The target is a CARD domain-containing protein from the nematode Plectus sambesii, and the sequence shown may be only one domain of it. CARD domains are small helical bundles that typically pair with one another in signalling.

Target sequence: MDEINKRTLQLSTEMLVNDLLLSEAGIYAEMEAIPKINELLNQVEQKEKNESRKAAVEYLLAELQQFSNAAYHIFMDAIEKTGQKDIADKIIKEIRPNAVHLVLQEKKAKSG

The binder is an antibody Fv, with heavy-chain residues marked H: and light-chain residues marked L:, each chain numbered sequentially from its first residue.

Starting template: VH: EVQLVQSGPELKKPGASVKVSCKASGYTFTKANINWVRQAPGQGLEWMGWIAAFNGQPTYADDFKGRFVFSLDTSVSTAYLQISSLKAEDTAVYYCERGKKNANWGQGTLVTVSS VL: DIQVTQSPSSLSASVGDRVTITCITSTDIYGLLNWYQQKPGKVPKLLISGASNLAPGVPSRFSGSGSGTDFTLTISSLQPEDVATYYCLQQPGSSYTFGQGTKVEIK

A model of the two together, with the target as the first chain:
């Protein structure tokens, strides 16, 4: 995925680890829409069962960054669809604008 | 076998209220959304919104913010659509639908609003 | 605020004909588009999910394709039982929208 989407996920990690529900909210079914995601979702679900929800969220966010831009948008959609709109709203309205700003600053620094 | 069974047809006057039920069976109710779809006579399908069965959080399409309320009772695996201040233009078949790949539809509930 | 335009609004074709129905969205929807069939007097039925994934029990003459903003439902050889109205549904975010529908009839 592009740098803005990656940075948005990176900046969201602490909040998502603390607050994002996975199996309990039924998010895996909504994320199945992501192309080629099934192996990762199986691994994430195993981590949730065997370790913790927080460990599973950390693993998901790290691995998801290797997927497409569509994966980012489907993930945001899945958060909203599973009754977690407050989480999605914080990312879209508060965190993503900061990610955009930081990526643009980094690009200016590299070209300058 | 997944089934969504809706309440029977309703005949109402303008200004009244109606509550349509959608009883789900054959799956874990809290792990799928219930979507609501309207079809006025001779017209196309309109997406009204959904309710997340996990926590009862509703989401409404813009045209359905106001008089339309989604709710649920997880103890009986049932979703509800309530329409207040009924208008003649609310005359339609109302469908519930499970938000999963194999999309299961209720049989529809005809609500007729006439003076 | 995502707009969807489904075309044609109706068509009439012979048994065995190839039928093509299109949906065009105002923005990229990342393949989050379903196709539904509604036969006269029946409830809608899912045909295609995620632009191209055939639902269980749907005949292989139905196929879906497309990405970005342009999506197509194809019936490779129209059958009498395919007389129905077909709808696309775009699903990104909280703004789901059905296309206006395409009524398919046999000549």
């Amino acid at each position: 995925m592009d740098e803005i989407n990656k940075r948005t996920l990176q900046l969201s990690t602490e909040m998502l680890v603390n607050d994002l529900l996975l199996s309990e909210a039924g998010i895996y079914a909504e994320m199945e829409a992501i192309p080629k995601i099934n192996e990762l979702l199986n691994q994430v679900e195993q981590k949730e069962k065997n370790e913790s929800r927080k460990a599973a969220v950390e693993y998901l966010l790290a691995e998801l960054q290797q997927f497409s831009n569509a994966a980012y948008h489907i993930f945001m959609d899945a958060i909203e669809k599973t009754g977690q709109k407050d989480i999605a709203d914080k990312i879209i309205k508060e965190i993503r604008p900061n990610a955009v700003h930081l990526v643009l600053q980094e690009k200016k620094a590299k070209s300058g | 076998e997944v089934q969504l069974v809706q309440s029977g047809p309703e005949l109402k006057k303008p200004g009244a209220s109606v509550k349509v039920s959608c009883k789900a069976s054959g799956y874990t109710f809290t792990k799928a959304n219930i979507n609501w779809v309207r079809q006025a006579p001779g017209q196309g399908l309109e997406w009204m919104g959904w309710i997340a069965a996990f926590n009862g959080q509703p989401t409404y399409a813009d045209d359905f913010k106001g008089r339309f309320v989604f709710s649920l009772d997880t103890s009986v695996s049932t979703a509800y659509l309530q329409i207040s201040s009924l208008k003649a233009e609310d005359t339609a078949v109302y469908y519930c639908e499970r938000g999963k790949k194999n999309a299961n539809w209720g049989q529809g509930t005809l609500v007729t609003v006439s003076s | 605020d995502i707009q969807v335009t489904q075309s044609p609004s109706s068509l009439s074709a012979s048994v065995g004909d190839r039928v093509t129905i299109t949906c065009i969205t105002s923005t990229d929807i990342y393949g989050l588009l379903n196709w539904y069939q509604q036969k006269p007097g029946k409830v809608p039925k899912l045909l295609i999910s995620g632009a191209s994934n055939l639902a269980p029990g749907v005949p292989s003459r139905f196929s879906g394709s497309g990405s970005g903003t342009d999506f197509t439902l194809t019936i490779s050889s129209l059958q009498p039982e395919d007389v129905a109205t077909y709808y696309c549904l775009q699903q990104p975010g909280s703004s789901y929208t059905f296309g206006q529908g395409t009524k398919v009839e046999i000549k």

The site combines helical residues (Ser23 to Ala33, Ala70 to Asp77, Lys81 and Thr82) with loop residues Leu21, Gly26 and Gly83. It is mixed: a greasy strip at Leu21, Ala25 and Ile74, acids at Glu24, Glu30, Glu32 and Asp77, and a base at Lys81. At the start, H:Phe54 covers Leu21, Glu24 and Ala25, H:Lys100 lies on Ala29, and L:Tyr30 rests on Ala70 and His73. Structures and outcomes alike are computed; no experiment has tested them. Each candidate is compared with the template, the best design so far.

### Candidate 1: L:Gln91 and L:Pro92

Problem: Two neighbours in CDR-L3 change, L:Gln91 to Gly and L:Pro92 to Phe. Would this variant be preferred over the template for engaging the target?

Solution: Yes, it is predicted to bind better, and both swaps enter the template. L:Gly91 keeps the backbone hydrogen bond to target Lys81, so the lost side chain costs no listed contact. L:Pro92 only grazes Asp77, whereas L:Phe92 packs against His73 and Asp77. The added aromatic surface probably helps, though the two swaps are not separated.

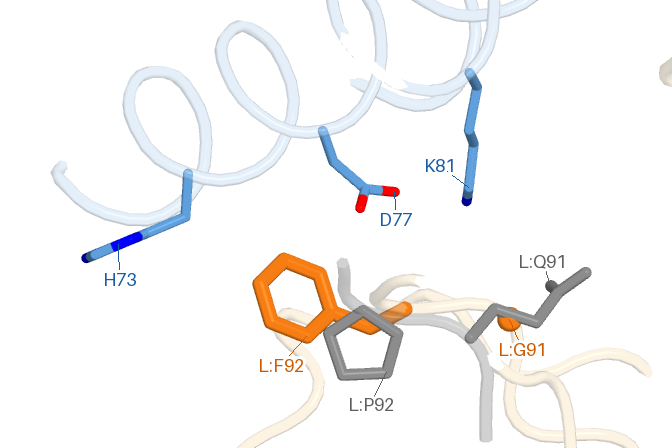
L:Gln91 to Gly and L:Pro92 to Phe beside target His73, Asp77 and Lys81, with the old side chains gray, the new ones orange and the target's residues blue. Here and below, any dashes link polar atoms that lie close in one sampled model; the description keeps to bonds found in a majority of the models.

### Candidate 2: H:Lys100, L:Gly93 and L:Tyr96

Problem: H:Lys100 to Gln in CDR-H3 joins L:Gly93 to Asp and L:Tyr96 to Glu in CDR-L3. Rate the set as positive, negative or null for affinity.

Solution: Negative, most likely, so the template stands. H:Gln100 still covers Ala29 and gains a hydrogen bond to Glu30, and L:Asp93 keeps its backbone bond to Asp77. L:Tyr96, however, both packs on Lys81 and hydrogen-bonds to it, and L:Glu96 does neither. That loss may outweigh the gains, but the swaps come together.

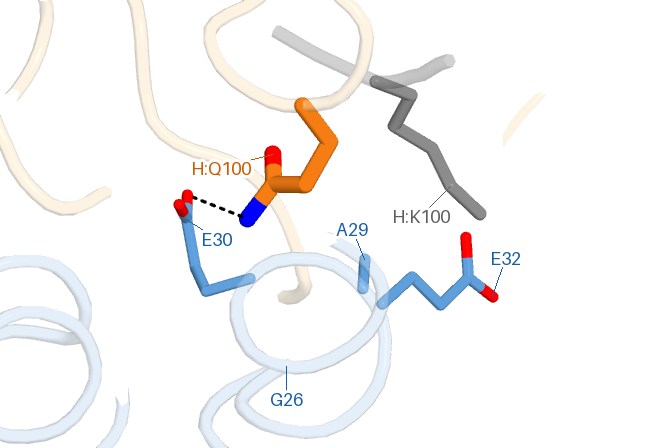
H:Lys100 to Gln near target Gly26, Ala29, Glu30 and Glu32.

### Candidate 3: H:Phe54, H:Gln57 and H:Lys100

Problem: H:Phe54 to Gly and H:Gln57 to Ala trim CDR-H2, while H:Lys100 to Arg alters CDR-H3. How does this set alter the interaction between binder and target?

Solution: It is predicted to leave the interaction about as it was, and the template is kept. H:Phe54 gives up its cover of Leu21, Glu24 and Ala25, and H:Gln57 its packing on Gly83. In exchange, H:Arg100 forms salt bridges with Glu30 and Asp77, though it sits near the like-charged Lys81. Perhaps the new charge pairs offset the lost packing.

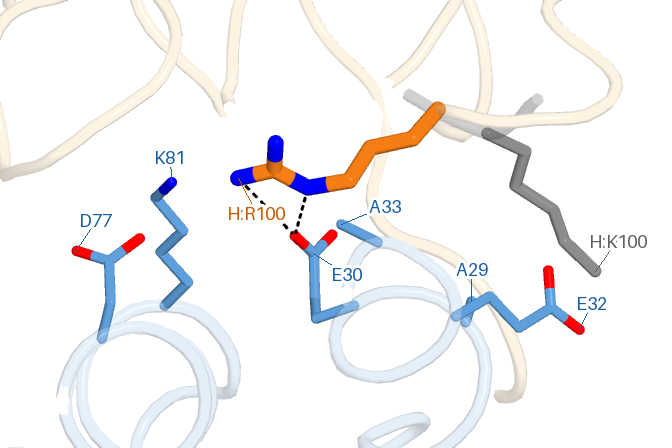
H:Lys100 to Arg among target Ala29, Glu30, Glu32, Ala33, Asp77 and Lys81.

### Candidate 4: H:Thr30 and L:Ser94

Problem: H:Thr30 to Ala shortens a CDR-H1 side chain, and L:Ser94 to Tyr enlarges one in CDR-L3. Describe the binding consequence.

Solution: Decline, by prediction, and neither swap is carried forward. L:Tyr94 now packs on Glu80, which L:Ser94 scarcely meets in the template. Elsewhere, H:Lys31 loses its hydrogen bond to Ser23 and H:Ala52 its packing on Thr82. The new aromatic contact apparently does not repay those losses.

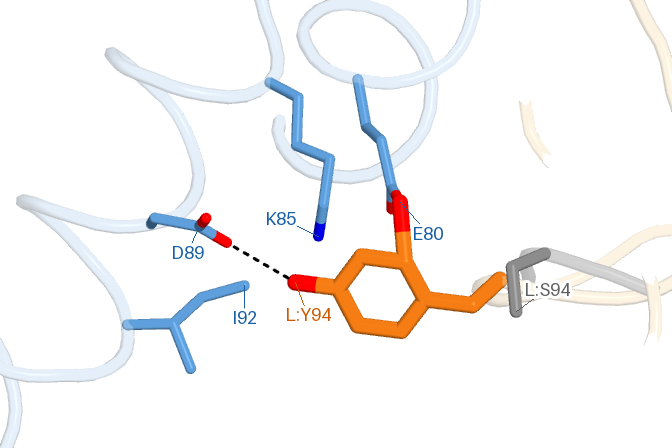
L:Ser94 to Tyr with target Glu80, Lys85, Asp89 and Ile92.

### Candidate 5: H:Lys100 and L:Tyr30

Problem: H:Lys100 to Thr shortens a CDR-H3 side chain, and L:Tyr30 to Ile removes an aromatic ring from CDR-L1. How does this variant bind compared with the template?

Solution: It is expected to bind more weakly, so the template is unchanged. H:Thr100 hardly reaches Ala29, where H:Lys100 packs. L:Ile30 keeps His73 and Ile74 but lets go of Ala70, and L:Phe92 also loses His73. Less buried surface on both chains is a plausible cause.

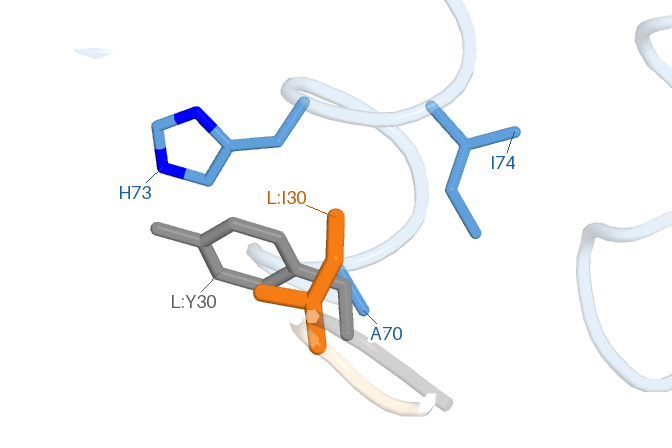
L:Tyr30 to Ile against target Ala70, His73 and Ile74.

### Candidate 6: H:Asn33, L:Tyr30 and L:Leu32

Problem: H:Asn33 to Gly empties a CDR-H1 position, while L:Tyr30 to Phe and L:Leu32 to Phe change CDR-L1. Would this variant be preferred over the template?

Solution: No, the template is predicted to bind far better, and it stays. L:Phe30 holds the same three residues as L:Tyr30, and L:Phe32 adds Ala33 to Ile74. H:Gly33, though, has no side chain to hydrogen-bond to the backbone of Lys81, and H:Lys31 loses its bond to Ser23. The lost polar contacts are the likelier culprits, though no single swap is isolated.

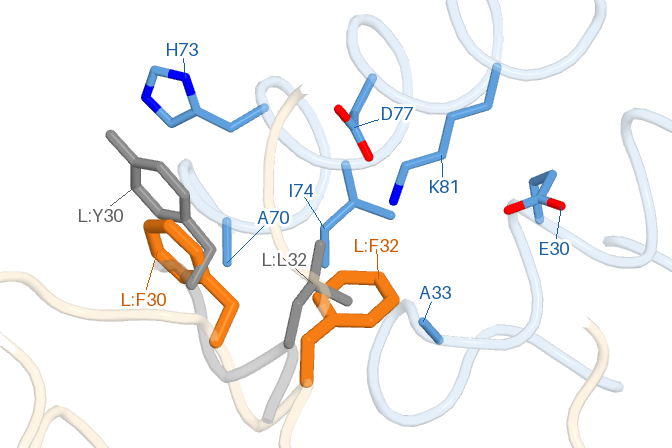
L:Tyr30 to Phe and L:Leu32 to Phe near target Glu30, Ala33, Ala70, His73, Ile74, Asp77 and Lys81.

### Candidate 7: H:Ala52, H:Phe54 and L:Tyr30

Problem: H:Ala52 to Ile and H:Phe54 to Trp enlarge CDR-H2, and L:Tyr30 to Asn shrinks a CDR-L1 side chain. Rate the set as positive, negative or null for affinity.

Solution: Positive, most likely, and all three swaps join the template. H:Ile52 packs on Lys81 as well as Thr82. H:Trp54 keeps Leu21, Glu24 and Ala25 and adds a hydrogen bond to the backbone of Thr82. L:Asn30 loses Ile74, and H:Asn55 and H:Gln57 lose contacts with Gly83. The larger heavy-chain surface may carry the gain, but the set cannot apportion it.

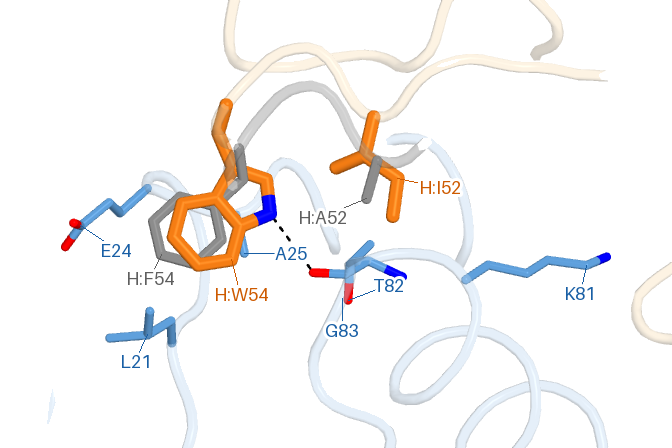
H:Ala52 to Ile and H:Phe54 to Trp over target Leu21, Glu24, Ala25, Lys81, Thr82 and Gly83.

### Candidate 8: H:Gln57

Problem: A lone swap, H:Gln57 to Ile, replaces a polar side chain with a greasy one at the edge of CDR-H2. How does it alter the interaction?

Solution: The interaction is modelled as essentially unaltered, and H:Gln57 remains in the template. In the current design this residue only brushes Gly83, and H:Ile57 has no lasting contact at all. With so little touching the target, there is probably little to lose.

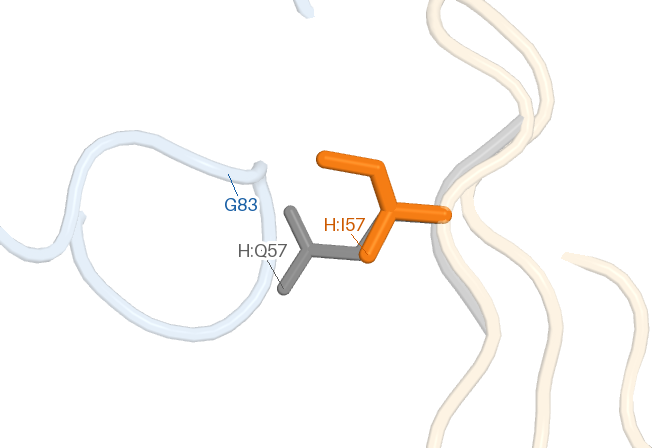
H:Gln57 to Ile near target Gly83.

### Candidate 9: H:Ile52, L:Asn30 and L:Tyr96

Problem: H:Ile52 to Trp adds bulk in CDR-H2, L:Asn30 to Met lengthens a CDR-L1 side chain, and L:Tyr96 to Ile removes a ring from CDR-L3. What is the binding consequence?

Solution: Decline, and a large one by prediction; the template does not move. H:Trp52 adds a hydrogen bond to the backbone of Lys81, and L:Met30 reaches Ile74. But L:Ile96 loses all contact with Lys81, and H:Lys31 and H:Asn33 drop their hydrogen bonds. Losing that polar network probably matters most, though the swaps are not separated.

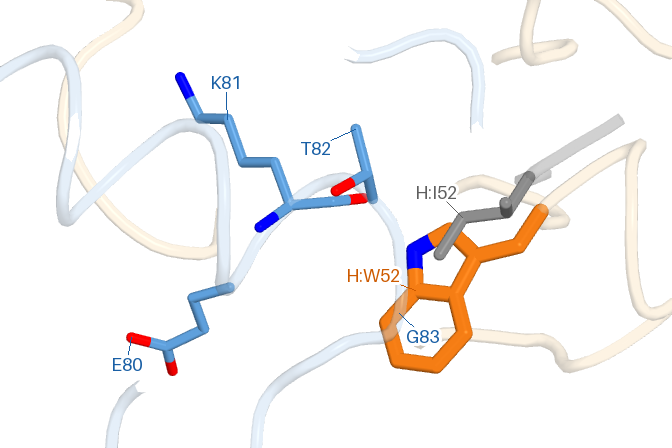
H:Ile52 to Trp beside target Glu80, Lys81, Thr82 and Gly83.

### Candidate 10: L:Asn30

Problem: L:Asn30 to Tyr, alone, returns the starting residue to CDR-L1. How does this variant bind compared with the template?

Solution: It is predicted to bind more tightly, and L:Tyr30 enters the template. L:Asn30 touches Ala70 and His73; L:Tyr30 covers both and adds Ile74. H:Lys31 also packs on Ser23. Because this swap stands alone, the gain belongs to it, and the ring's broader surface is a reasonable explanation.

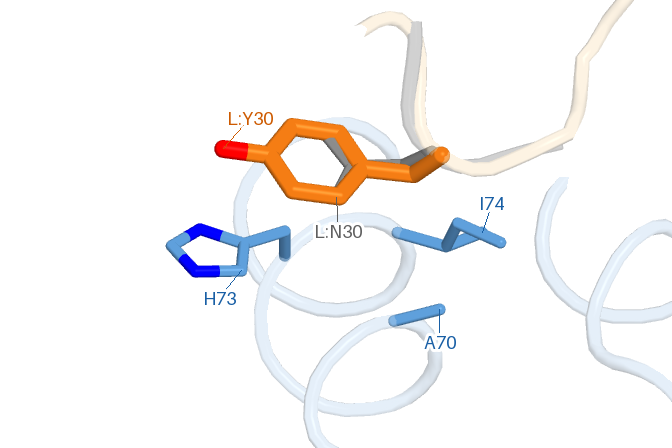
L:Asn30 to Tyr against target Ala70, His73 and Ile74.

### Candidate 11: H:Gly99

Problem: H:Gly99 to Pro, alone, puts a rigid residue in CDR-H3. Would it be preferred over the template?

Solution: No, the template is expected to bind better, and H:Gly99 stays. Both residues merely skim Ala29 and Glu30, so the contacts do not explain the decline. Proline's stiffness could disturb the loop, but that is only a guess.

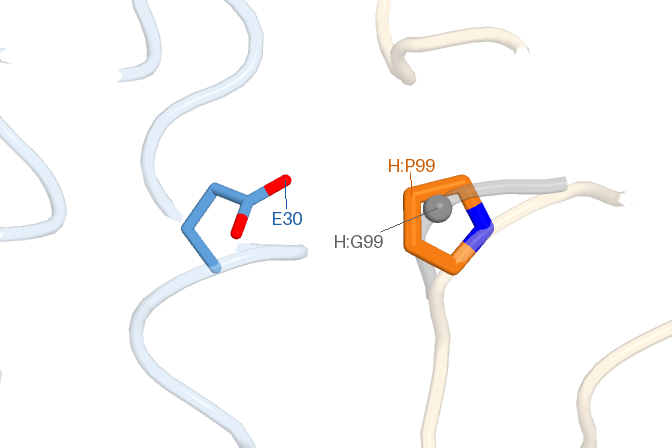
H:Gly99 to Pro near target Glu30.

### Candidate 12: H:Ile52, H:Lys100 and H:Asn102

Problem: H:Ile52 to Ala cuts back CDR-H2, while H:Lys100 to Arg and H:Asn102 to Tyr alter CDR-H3. Rate the set as positive, negative or null for affinity.

Solution: Negative, most likely, and the template is retained. H:Arg100 keeps the salt bridge to Glu32 that H:Lys100 makes, and H:Tyr102 gains a hydrogen bond to Glu30. H:Ala52, however, no longer packs firmly on Thr82, and H:Lys31 stops packing on Ser23. Reduced greasy contact may be the reason, though the set leaves this open.

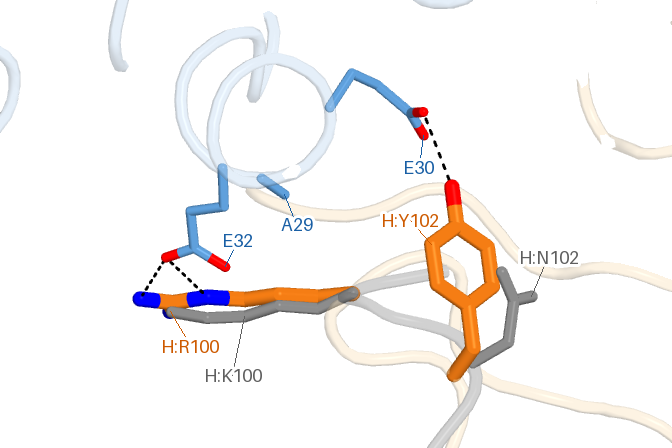
H:Lys100 to Arg and H:Asn102 to Tyr facing target Ala29, Glu30 and Glu32.

### Candidate 13: H:Ala53, H:Gln57 and H:Asn102

Problem: H:Ala53 to Thr and H:Gln57 to Ala adjust CDR-H2, and H:Asn102 to Tyr adjusts CDR-H3. How does the set alter the interaction?

Solution: By prediction it makes no real difference, and the template stays. Position 53 has no lasting contact before or after, and H:Ala57 gives up only a glancing touch on Gly83. H:Tyr102 gains a hydrogen bond to Glu30, which seems to add little here.

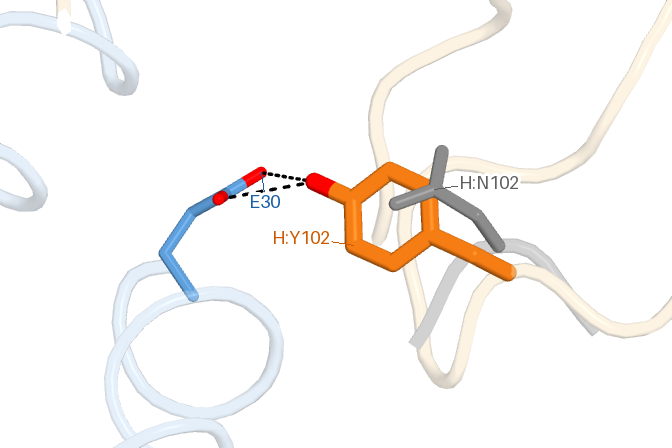
H:Asn102 to Tyr near target Glu30.

### Candidate 14: H:Lys31, H:Ala32 and H:Lys100

Problem: H:Lys31 to Arg and H:Ala32 to His change CDR-H1, alongside H:Lys100 to Arg in CDR-H3. Describe the binding consequence.

Solution: None, as far as the model can tell, so the template holds. H:Arg31 loses the firm contact with Ser23, while H:His32 packs on Ala29. H:Arg100 trades Glu32 for salt bridges with Glu30 and Asp77, again close to the like-charged Lys81. Gains and losses may simply cancel.

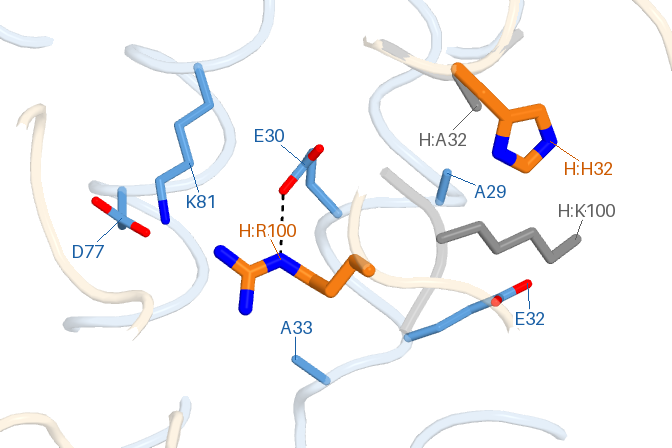
H:Lys100 to Arg and H:Ala32 to His among target Ala29, Glu30, Glu32, Ala33, Asp77 and Lys81.

### Candidate 15: H:Trp54

Problem: H:Trp54 to Gly, alone, strips the large side chain from CDR-H2. How does this variant bind compared with the template?

Solution: It is predicted to bind more weakly, and H:Trp54 is kept. The indole's packing on Leu21, Glu24 and Ala25 disappears, as does its hydrogen bond to the backbone of Thr82. H:Lys31 leaves Ser23 for a salt bridge with Glu45. The lost aromatic cover is the likely reason, and no other swap clouds the result.

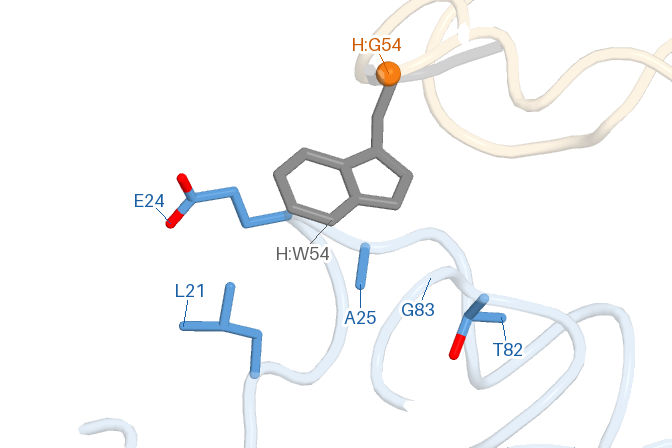
H:Trp54 to Gly beside target Leu21, Glu24, Ala25, Thr82 and Gly83.

### Candidate 16: H:Ala32, H:Trp54 and H:Asn102

Problem: H:Trp54 to Gly comes with H:Ala32 to His in CDR-H1 and H:Asn102 to Tyr in CDR-H3. Would this variant be preferred over the template?

Solution: No, the template is predicted to bind far better. All three new residues lack a lasting target contact. H:Lys31 also loses Ser23, and H:Lys100 no longer packs on Glu32. Loss of the tryptophan probably contributes, as it does alone, but the share of the other two swaps is unknown.

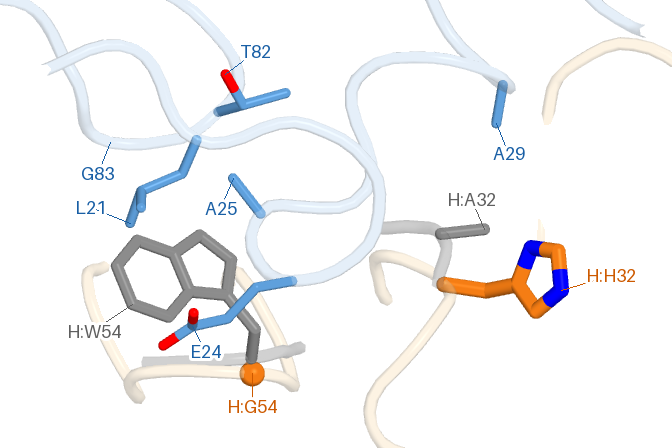
H:Trp54 to Gly and H:Ala32 to His near target Leu21, Glu24, Ala25, Ala29, Thr82 and Gly83.

### The design that stands

The best design is the template set by candidate 10. It differs from the start by H:Ala52 to Ile, H:Phe54 to Trp, L:Gln91 to Gly and L:Pro92 to Phe, and is predicted to bind far better.

Final sequence: VH: EVQLVQSGPELKKPGASVKVSCKASGYTFTKANINWVRQAPGQGLEWMGWIIAWNGQPTYADDFKGRFVFSLDTSVSTAYLQISSLKAEDTAVYYCERGKKNANWGQGTLVTVSS VL: DIQVTQSPSSLSASVGDRVTITCITSTDIYGLLNWYQQKPGKVPKLLISGASNLAPGVPSRFSGSGSGTDFTLTISSLQPEDVATYYCLQGFGSSYTFGQGTKVEIK

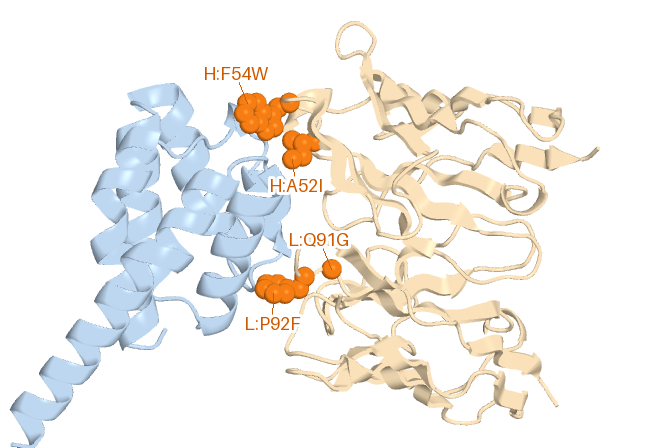
The whole final complex, with the target pale blue, the binder pale orange and the side chains that differ from the start shown as orange spheres.

### What this target wants from a binder

The predictions favor broad aromatic cover at two places. H:54 suits Trp over Leu21, Glu24 and Ala25; removing it alone weakens the modelled binding. L:30 suits Tyr across Ala70, His73 and Ile74, clearly better than Asn there. Phe at L:92 and Ile at H:52 look useful, but each arrived in a set.

Around Lys81, the predictions favor keeping H:Asn33 and L:Tyr96 for their hydrogen bonds. Sets that replace either one fare worse, though none isolates it. The backbone bonds from L:91 and L:93 survive side-chain changes, so they ask less of residue type.

Near Glu30 and Glu32, H:100 favors a positive charge. Arg is sometimes tolerated in place of Lys, while sets with Gln or Thr decline. H:Lys31 serves Ser23, though a set with Arg there breaks even.

H:57 appears free to vary. Best avoided are Pro at H:99 and Gly at H:54 in the final template. It also seems unwise to count on one new contact, such as Tyr at H:102, to pay for losses elsewhere.